# Substitutions at the interface of an antibody Fv with TB7.3

The Fv covers a surface of strands and loops on the biotinylated protein TB7.3 of Mycobacterium tuberculosis. This surface is rich in acidic side chains, with exposed valine, leucine and proline beside them. All structures and effects described here are predicted, and none rests on a binding measurement.

Target sequence: AEDVRAEIVASVLEVVVNEGDQIDKGDVVVLLESMKMEIPVLAEAAGTVSKVAVSVGDVIQAGDLIAVIS

Starting Fv: VH: EVQLVQSGAEVKKPGASVKVSCKASGYRFAFYRMHWVRQAPGQGLEWIGYIFPYVGETTYARKFQGRVTMTADTSTSTVYMELSSLRSEDTAVYYCARGDRNMNRAFAYWGQGTLVTVSS VL: DVQVTQSPSSLSASVGDRVTITCRSSQSLTNDFGKKSLSWYLHKPGKAPQLLIYEASNRASGVPDRFSGSGSGTDFTLTISSLQPEDFATYYCQQGWSSPFTFGQGTKVEIK

Computed backbone of the complex, before any changes:
């Protein structure tokens, strides 16, 4: 399983996946905005999205859980 | 609203190449894979491959490896598919298509299609 | 590669008939969450394919409720409960499990 966590302070622009989705390594999980830049958060392994912990508009901190991939 | 608009019909001779474009609007272009699917006369739908514009990653069906190249221009939100060494059996309508984020690799959005005719 | 095979290849039906098309996959398309990477499309000559059903059973936006999908594992079914004149078309299933994202060979539904 992979915990996908924020690496920086950001706001969530878009949640690209839903729970139960089959995804590949390199698929976009969420789009974040930090310092006026759009930053995609990519899956590091293939799997199934077992949890989505964020919503559009959330402000998240480094270490916050974004999603779990099993 | 997501829209995919493709370039116009092409007529080519065997051995030539064709480059079909697909201009996207209504979404964050770089962060979604764009797929290409074709249908030859009297045939079913055939998946060709995809490109992920953000990093330029491509995957092609084995049948097309070596003959197809997909590229993306994020500044114009346009994907290109080039097919080389054309043969008569490459005559088909070529579609670009994109999945919806919540539809687990189903293709919700399609371009209008581009007819490519390969004849002498 | 994952293969999907449709049955029948063609059928003739009248307006109002109930139509059933099947799709069989060479391996399971159901994940650990129960989601099913199988979709159905309607295709008419001169038009782009239209997504009807995603995840085996969910209707896409704007698709009439006479279209329904079911199935799990390797066996999936598209049902049109009461065929309408605009439903005469070729139908395709497509697996989204892994690339290459293959389509079935198609089922042509013709007016009797």
């Amino acid at each position: 399983a992979e915990d996908v966590r924020a690496e920086i302070v950001a706001s969530v622009l878009e949640v690209v996946v839903n729970e139960g989705d089959q995804i590949d390594k390199g698929d976009v999980v969420v789009l974040l905005e930090s310092m006026k830049m759009e930053i995609p958060v990519l899956a590091e392994a293939a799997g199934t999205v077992s949890k989505v912990a964020v919503s559009v508009g959330d402000v998240i901190q480094a270490g916050d859980l974004i999603a779990v991939i099993s | 609203e997501v829209q995919l608009v493709q370039s116009g019909a092409e007529v080519k001779k065997p051995g030539a190449s064709v480059k079909v474009s697909c201009k996207a609007s209504g979404y964050r272009f770089a962060f979604y894979r764009m797929h290409w699917v074709r249908q030859a006369p009297g045939q079913g739908l055939e998946w060709i491959g995809y490109i992920f514009p953000y990093v330029g990653e491509t995957t092609y069906a084995r049948k097309f490896q070596g003959r197809v190249t997909m590229t993306a221009d994020t500044s114009t939100s346009t994907v290109y598919m080039e097919l080389s060494s054309l043969r008569s059996e490459d005559t088909a309508v070529y579609y670009c298509a994109r999945g919806d984020r919540n539809m687990n690799r189903a293709f919700a959005y399609w371009g209008q299609g581009t007819l490519v005719t390969v004849s002498s | 590669d994952v293969q999907v095979t449709q049955s029948p290849s063609s059928l003739s039906a009248s307006v109002g008939d109930r139509v059933t098309i099947t799709c069989r996959s060479s391996q399971s398309l159901t994940n650990d969450f129960g989601k099913k990477s199988l979709s159905w499309y309607l295709h008419k000559p001169g038009k782009a394919p239209q997504l009807l059903i995603y995840e085996a059973s969910n209707r896409a936006s704007g698709v009439p409720d006479r279209f329904s999908g079911s199935g799990s594992g390797t066996d999936f079914t598209l049902t049109i409960s009461s065929l309408q004149p605009e439903d005469f078309a070729t139908y395709y299933c497509q697996q989204g499990w892994s690339s290459p994202f293959t389509f079935g060979q198609g089922t042509k539904v013709e007016i009797k």

Numbering is sequential along each chain. Binder residues carry the prefix VH or VL, and unprefixed residues belong to the target. Each mutant is made from the best design so far, called the parent, and its substitutions are carried forward only if it outperforms that parent.

## The acidic patches and their borders

The first mutant combines VH R28→T, VH R101→K and VL F33→Y. In the parent, VH R28 forms salt bridges with E14 and E38 and rests on L31, while VH R101 pairs with E14, hydrogen-bonds to the V15 backbone and touches V16. VL F33 lies against G20, T48 and S50. In predicted binding, the advantage goes to the parent by a wide margin. The mutant cannot be placed reliably on the target, so no single substitution can be blamed.

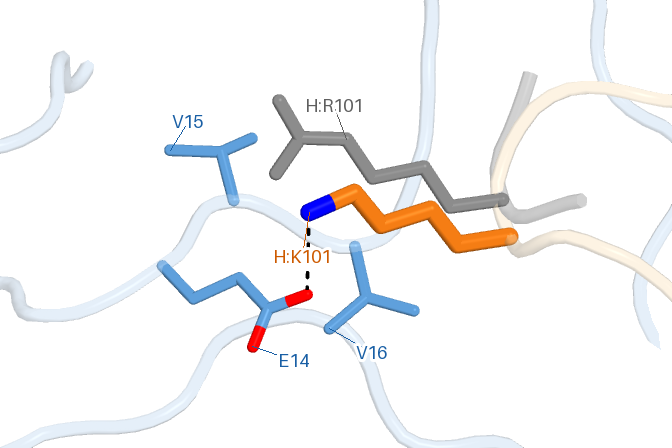
VH R101→K near target E14, V15 and V16, with the old side chain in gray, the new one in orange and target residues in blue. Throughout, dashed lines are the polar contacts of just the one model drawn; the description keeps to bonds found in a majority of the models.

VH Y32→K, VL F33→T and VL K35→S are made together. VH Y32 hydrogen-bonds to E14, and VL F33 covers G20, T48 and S50. VL K35 contacts the E19 backbone and G20 and pairs with D21. Predicted recognition of the target is far poorer than in the parent. No dependable binding geometry emerges, perhaps because two aromatic rings and a salt bridge are removed at once.

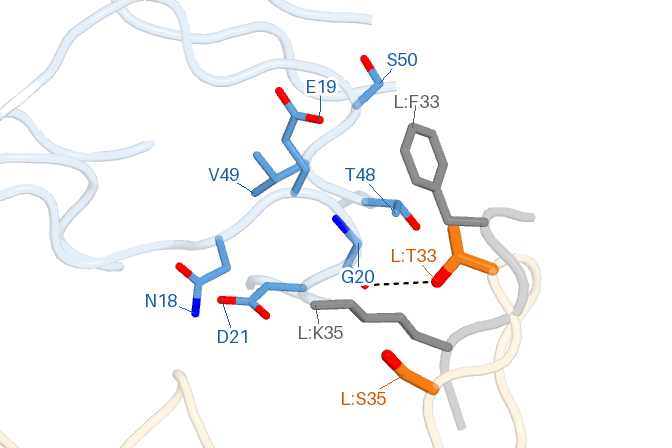
VL F33→T and VL K35→S near target E19, G20, D21, T48 and S50.

VH R33→K, VH F52→M and VH Y54→I alter, respectively, a salt bridge to D27, a ring against V28 and L42, and a ring against P40. Modelled recognition is slightly better, and this mutant becomes the parent. VH K33 pairs with both D24 and D27, VH M52 touches G26, and VH I54 meets P40 and L42, although two polar contacts to E14 are lost. The added salt bridge to D24 may help, but the three effects are not separated here.

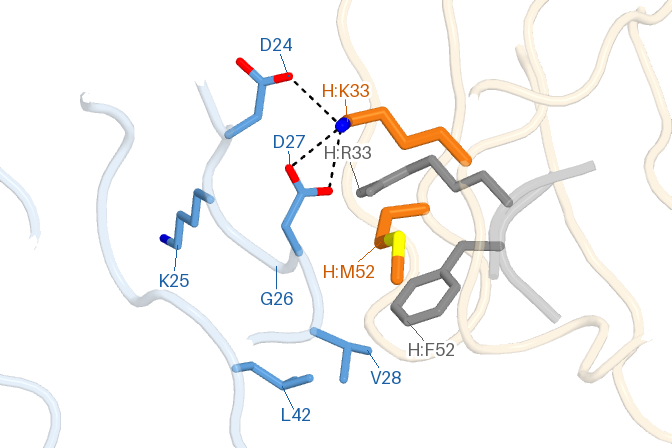
VH R33→K and VH F52→M near target D24, G26, D27, V28 and L42.

VH E57→Q neutralizes a glutamate that now pairs with K25. The Fv bearing it is predicted to engage the target about as tightly as the parent does. The glutamine finds no lasting partner, which suggests that this salt bridge contributes little, as is common for ion pairs open to water.

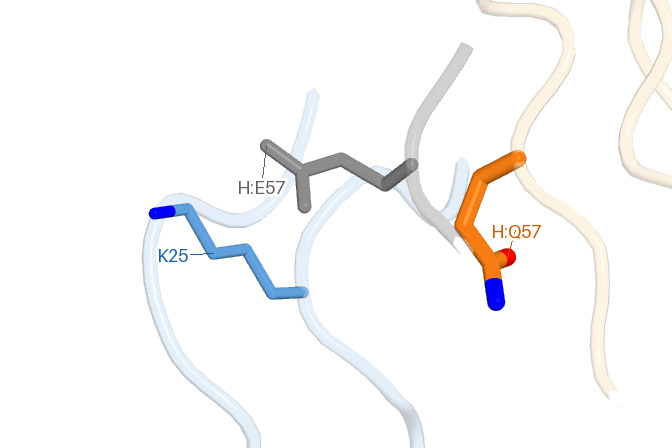
VH E57→Q near target K25.

VH R105→Q replaces an arginine that lies along Q22 and forms a salt bridge with D24. This form is predicted to perform worse than the parent. The glutamine hydrogen-bonds to D27 instead, and VH K33 also loses its hold on D24. A neutral hydrogen bond probably cannot make up for two lost salt bridges to that carboxylate.

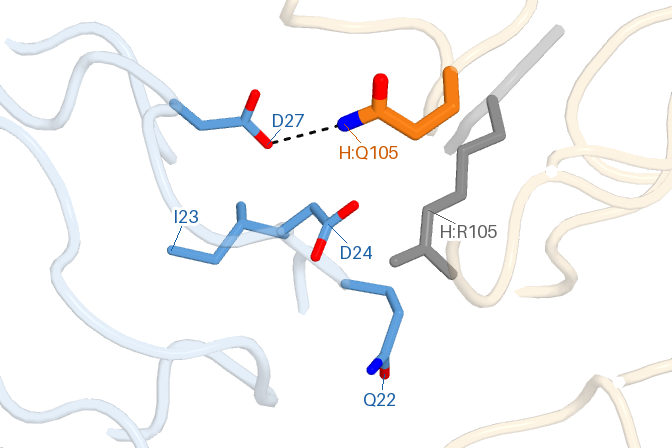
VH R105→Q near target Q22, I23, D24 and D27.

VH R28→F puts a ring in place of an arginine paired with E38. The computation places the mutant level with the parent. The phenylalanine lies against E14, L31 and E38, and VH Y32 regains its hydrogen bond to E14. Broader surface contact may offset the missing charge.

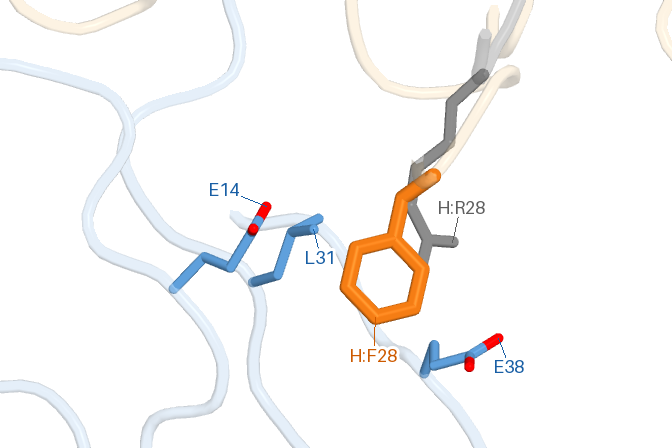
VH R28→F near target E14, L31 and E38.

## The VL loops at G20 to Q22

VL W97→L changes a residue that rests on Q22 and hydrogen-bonds to it through the backbone. In predicted binding, mutant and parent tie. The leucine only grazes Q22, but VH N104 now contacts that residue. A smaller hydrophobic side chain thus appears sufficient.

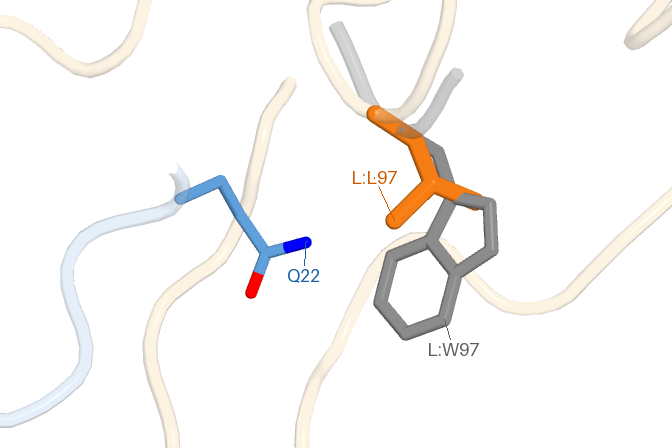
VL W97→L near target Q22.

VL K35→N removes a lysine that touches G20 and pairs with D21. Modelled recognition is about equal to that of the parent. The asparagine stays against G20 and hydrogen-bonds to its backbone, plausibly compensating for the lost salt bridge.

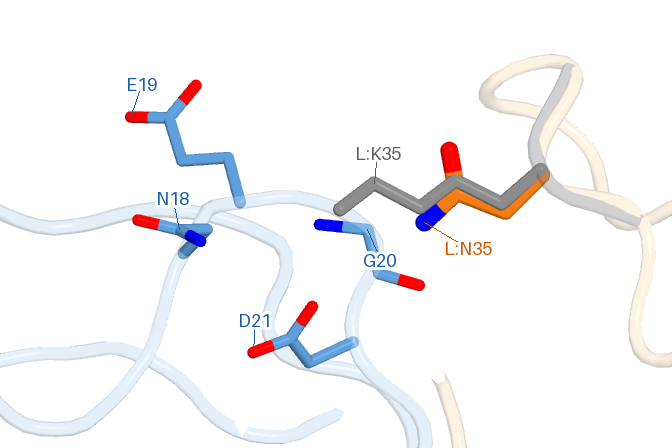
VL K35→N near target N18, E19, G20 and D21.

## CDR-H2 and the surface around D24

VH V55→T exchanges a methyl group for a hydroxyl on a residue that only brushes G26 and L42. Predicted recognition is better, and the mutant becomes the parent. The threonine is just as marginal to the interface, so its own contacts do not explain the gain. Hydrogen bonds reappear from VH Y32 to E14, from VH R105 to the Q22 backbone and from VL K35 to the E19 backbone, which may reflect an indirect effect on how the Fv sits.

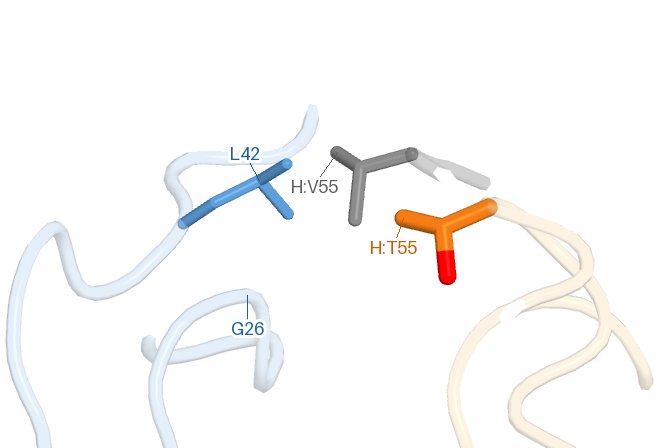
VH V55→T near target G26 and L42.

VH M52→Y replaces a methionine that, in this parent, lightly skims G26, D27 and V28. The resulting Fv is expected to engage the target far less tightly than the parent does. The tyrosine presses on D27 and hydrogen-bonds to the V28 backbone, but VH Y32, VH Y50 and VH R105 lose their hydrogen bonds to E14, D24 and Q22, respectively. The rigid ring seems to gain local contact at the expense of the wider fit.

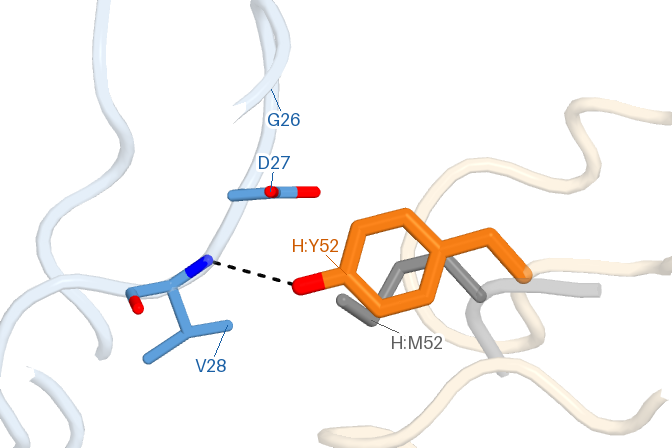
VH M52→Y near target G26, D27 and V28.

VH R105→M removes the charge from a residue that pairs with D24, lies along Q22 and hydrogen-bonds to the Q22 backbone. In the model, this form performs worse than the parent. The methionine makes no persistent contact, and VL K35 and VL W97 each lose a hydrogen bond. Since neither glutamine nor methionine stands in for arginine, the positive charge is probably what matters.

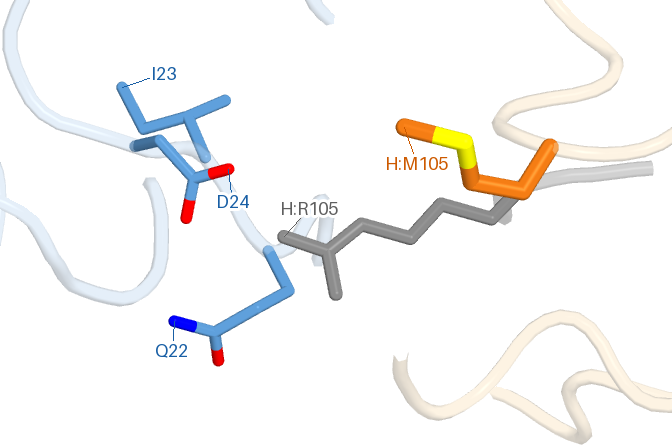
VH R105→M near target Q22, I23 and D24.

VH K33→Y, VH I54→M and VL F33→N come as a set. In the parent, VH K33 bridges D24 and D27, VH I54 sits on P40, and VL F33 covers G20, T48 and S50. The prediction places the mutant far below the parent. Its position on the target is too uncertain for contacts to be assigned. Removal of the charge facing two aspartates and removal of the VL ring are both plausible causes.

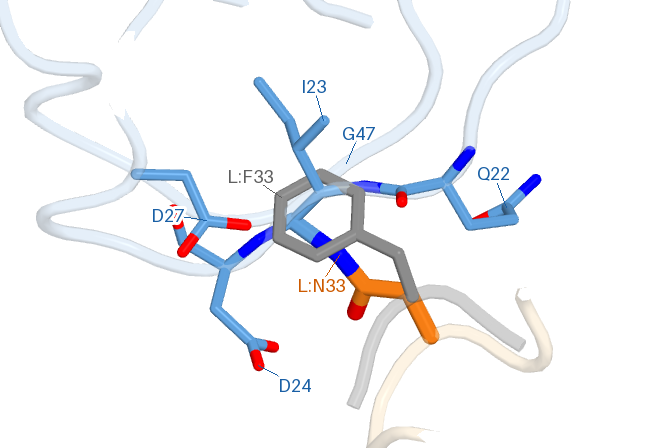
VL F33→N, with the parent laid onto the mutant's pose, near target Q22, I23, D24, D27 and G47.

## The CDR3 loops at N18 and Q22

VH N102→Q adds one methylene to a side chain that touches N18 and hydrogen-bonds to it. The predicted advantage in binding lies with the parent. The glutamine still touches N18, but the hydrogen bond is gone, suggesting that the longer side chain puts its amide out of register.

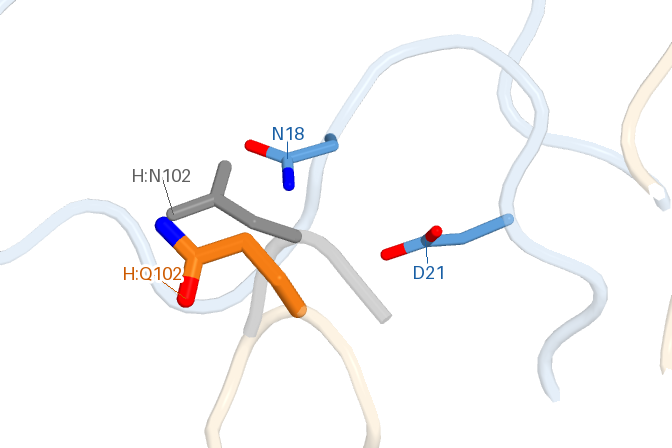
VH N102→Q near target N18 and D21.

VL W97→N substitutes a small polar residue for the tryptophan, which meets Q22 through both packing and a backbone hydrogen bond. Computed recognition is poorer than in the parent. The asparagine scarcely reaches Q22, and VL F33 loses contact with T48 and S50. Leucine also gives up most contact with Q22 yet is tolerated, so the loss of hydrophobic bulk is the likelier cause.

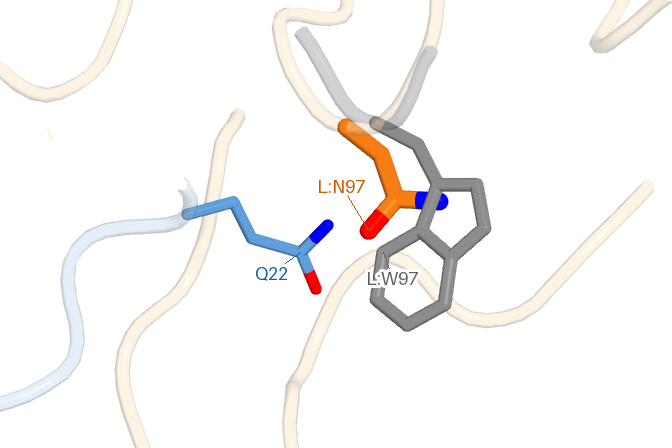
VL W97→N near target Q22.

VL W97→Y offers a different aromatic ring at the same contact with Q22. Predicted recognition is intact, with no clear gain, and the parent is kept. The tyrosine reproduces both the packing and the backbone hydrogen bond, consistent with a site that accepts several large, mostly nonpolar side chains.

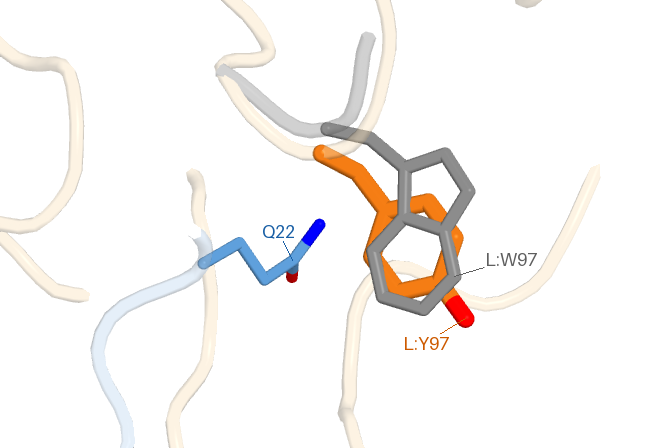
VL W97→Y near target Q22.

## The hydrophobic patch and its E14 edge

VH I54→Y restores the starting residue at a position where isoleucine touches P40. The Fv bearing it is predicted to engage the target slightly more tightly than the parent does, and it becomes the parent. The tyrosine spans P40 and L42, and VH M52 settles against V28. The broader side chain probably covers this nonpolar patch more fully.

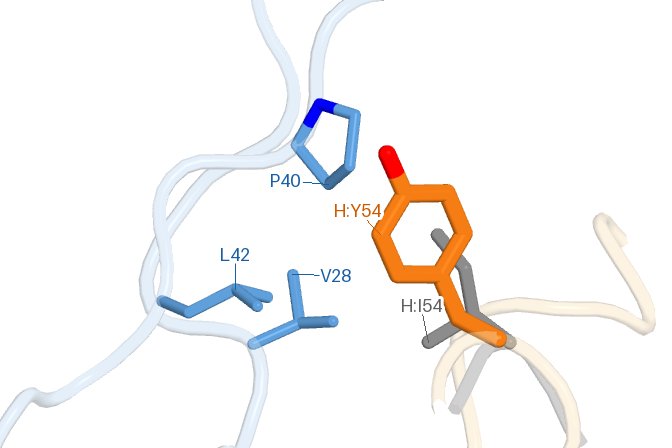
VH I54→Y near target V28, P40 and L42.

VH R28→T and VH R101→K are next combined with VH M103→R. In this parent, VH R28 pairs with E14 and E38 and rests on L31, VH R101 only skirts E14, V15 and V16, and VH M103 has no stable target contact. The computation puts the mutant level with the parent. VH T28 hardly reaches E38 and VH R103 finds no partner, but VH K101 forms a salt bridge with E14 that may offset the losses. This result casts suspicion on VL F33→Y in the first mutant, which shares two of these substitutions, although the different parent and VH M103→R prevent a firm conclusion.

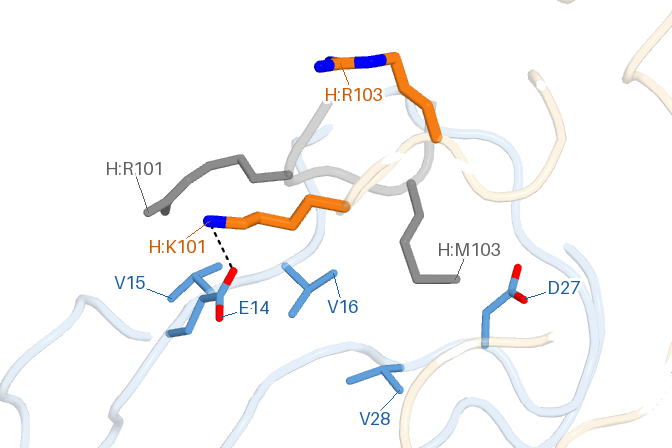
VH R101→K and VH M103→R near target E14, V15, V16, D27 and V28.

VH M52→F returns the starting residue to a position where methionine lies against V28. This form is predicted to perform worse than the parent. The phenylalanine reaches both V28 and L42, but VH K33 loses its salt bridge to D24. As with tyrosine, a ring here appears to disturb polar contacts that the flexible methionine accommodates.

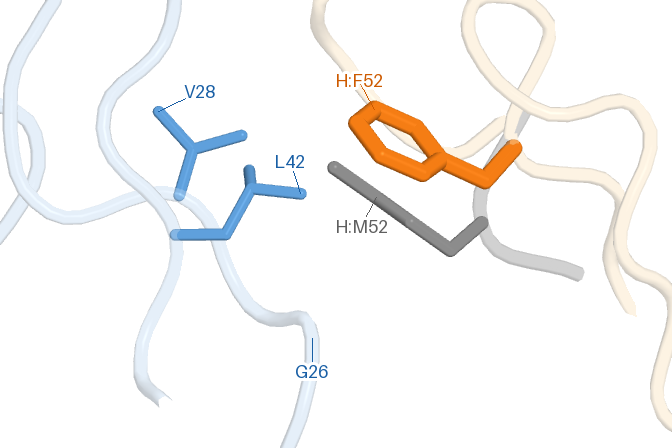
VH M52→F near target G26, V28 and L42.

## The interface as a whole

The best design of the series differs from the start by VH R33→K, VH F52→M and VH V55→T. Its predicted binding is far better than that of the starting Fv, and its interface is modelled with moderate confidence.

Final Fv: VH: EVQLVQSGAEVKKPGASVKVSCKASGYRFAFYKMHWVRQAPGQGLEWIGYIMPYTGETTYARKFQGRVTMTADTSTSTVYMELSSLRSEDTAVYYCARGDRNMNRAFAYWGQGTLVTVSS VL: DVQVTQSPSSLSASVGDRVTITCRSSQSLTNDFGKKSLSWYLHKPGKAPQLLIYEASNRASGVPDRFSGSGSGTDFTLTISSLQPEDFATYYCQQGWSSPFTFGQGTKVEIK

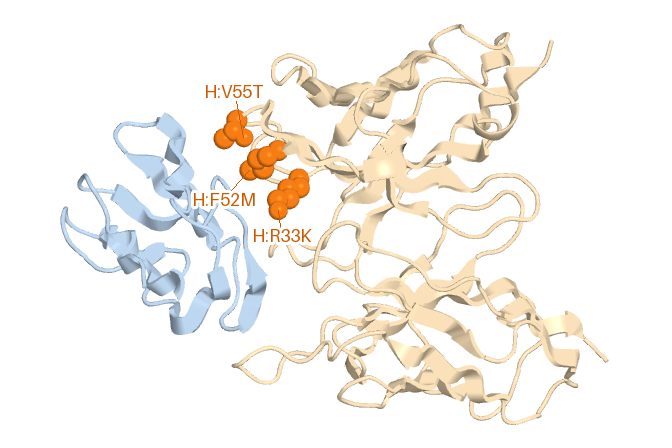
The final complex, with the target in pale blue, the Fv in pale orange and the side chains that differ from the start as orange spheres.

The predictions favor positive charge facing D24 and D27, supplied by VH K33 and VH R105 and supported by a hydrogen bond from VH Y50. Over the nonpolar patch of V28, L31, P40 and L42, where VH F31 also lies, they favor flexible methionine at VH 52 and, slightly, tyrosine at VH 54. Threonine is preferred to valine at VH 55, for reasons its own contacts do not reveal, and the short amide of VH N102 suits N18. Opposite Q22, VL 97 calls for hydrophobic bulk, whether tryptophan, tyrosine or leucine. Phenylalanine at VL 33, over G20, T48 and S50, seems worth keeping: every mutant lacking it fares far worse, although none changes it alone.

The salt bridges of VH R28, VH E57 and VL K35 can each be given up at little predicted cost. The changes to avoid, according to the predictions, are a neutral residue at VH 105, a longer amide at VH 102, a small polar residue at VL 97 and an aromatic ring at VH 52, even when that ring adds contacts of its own.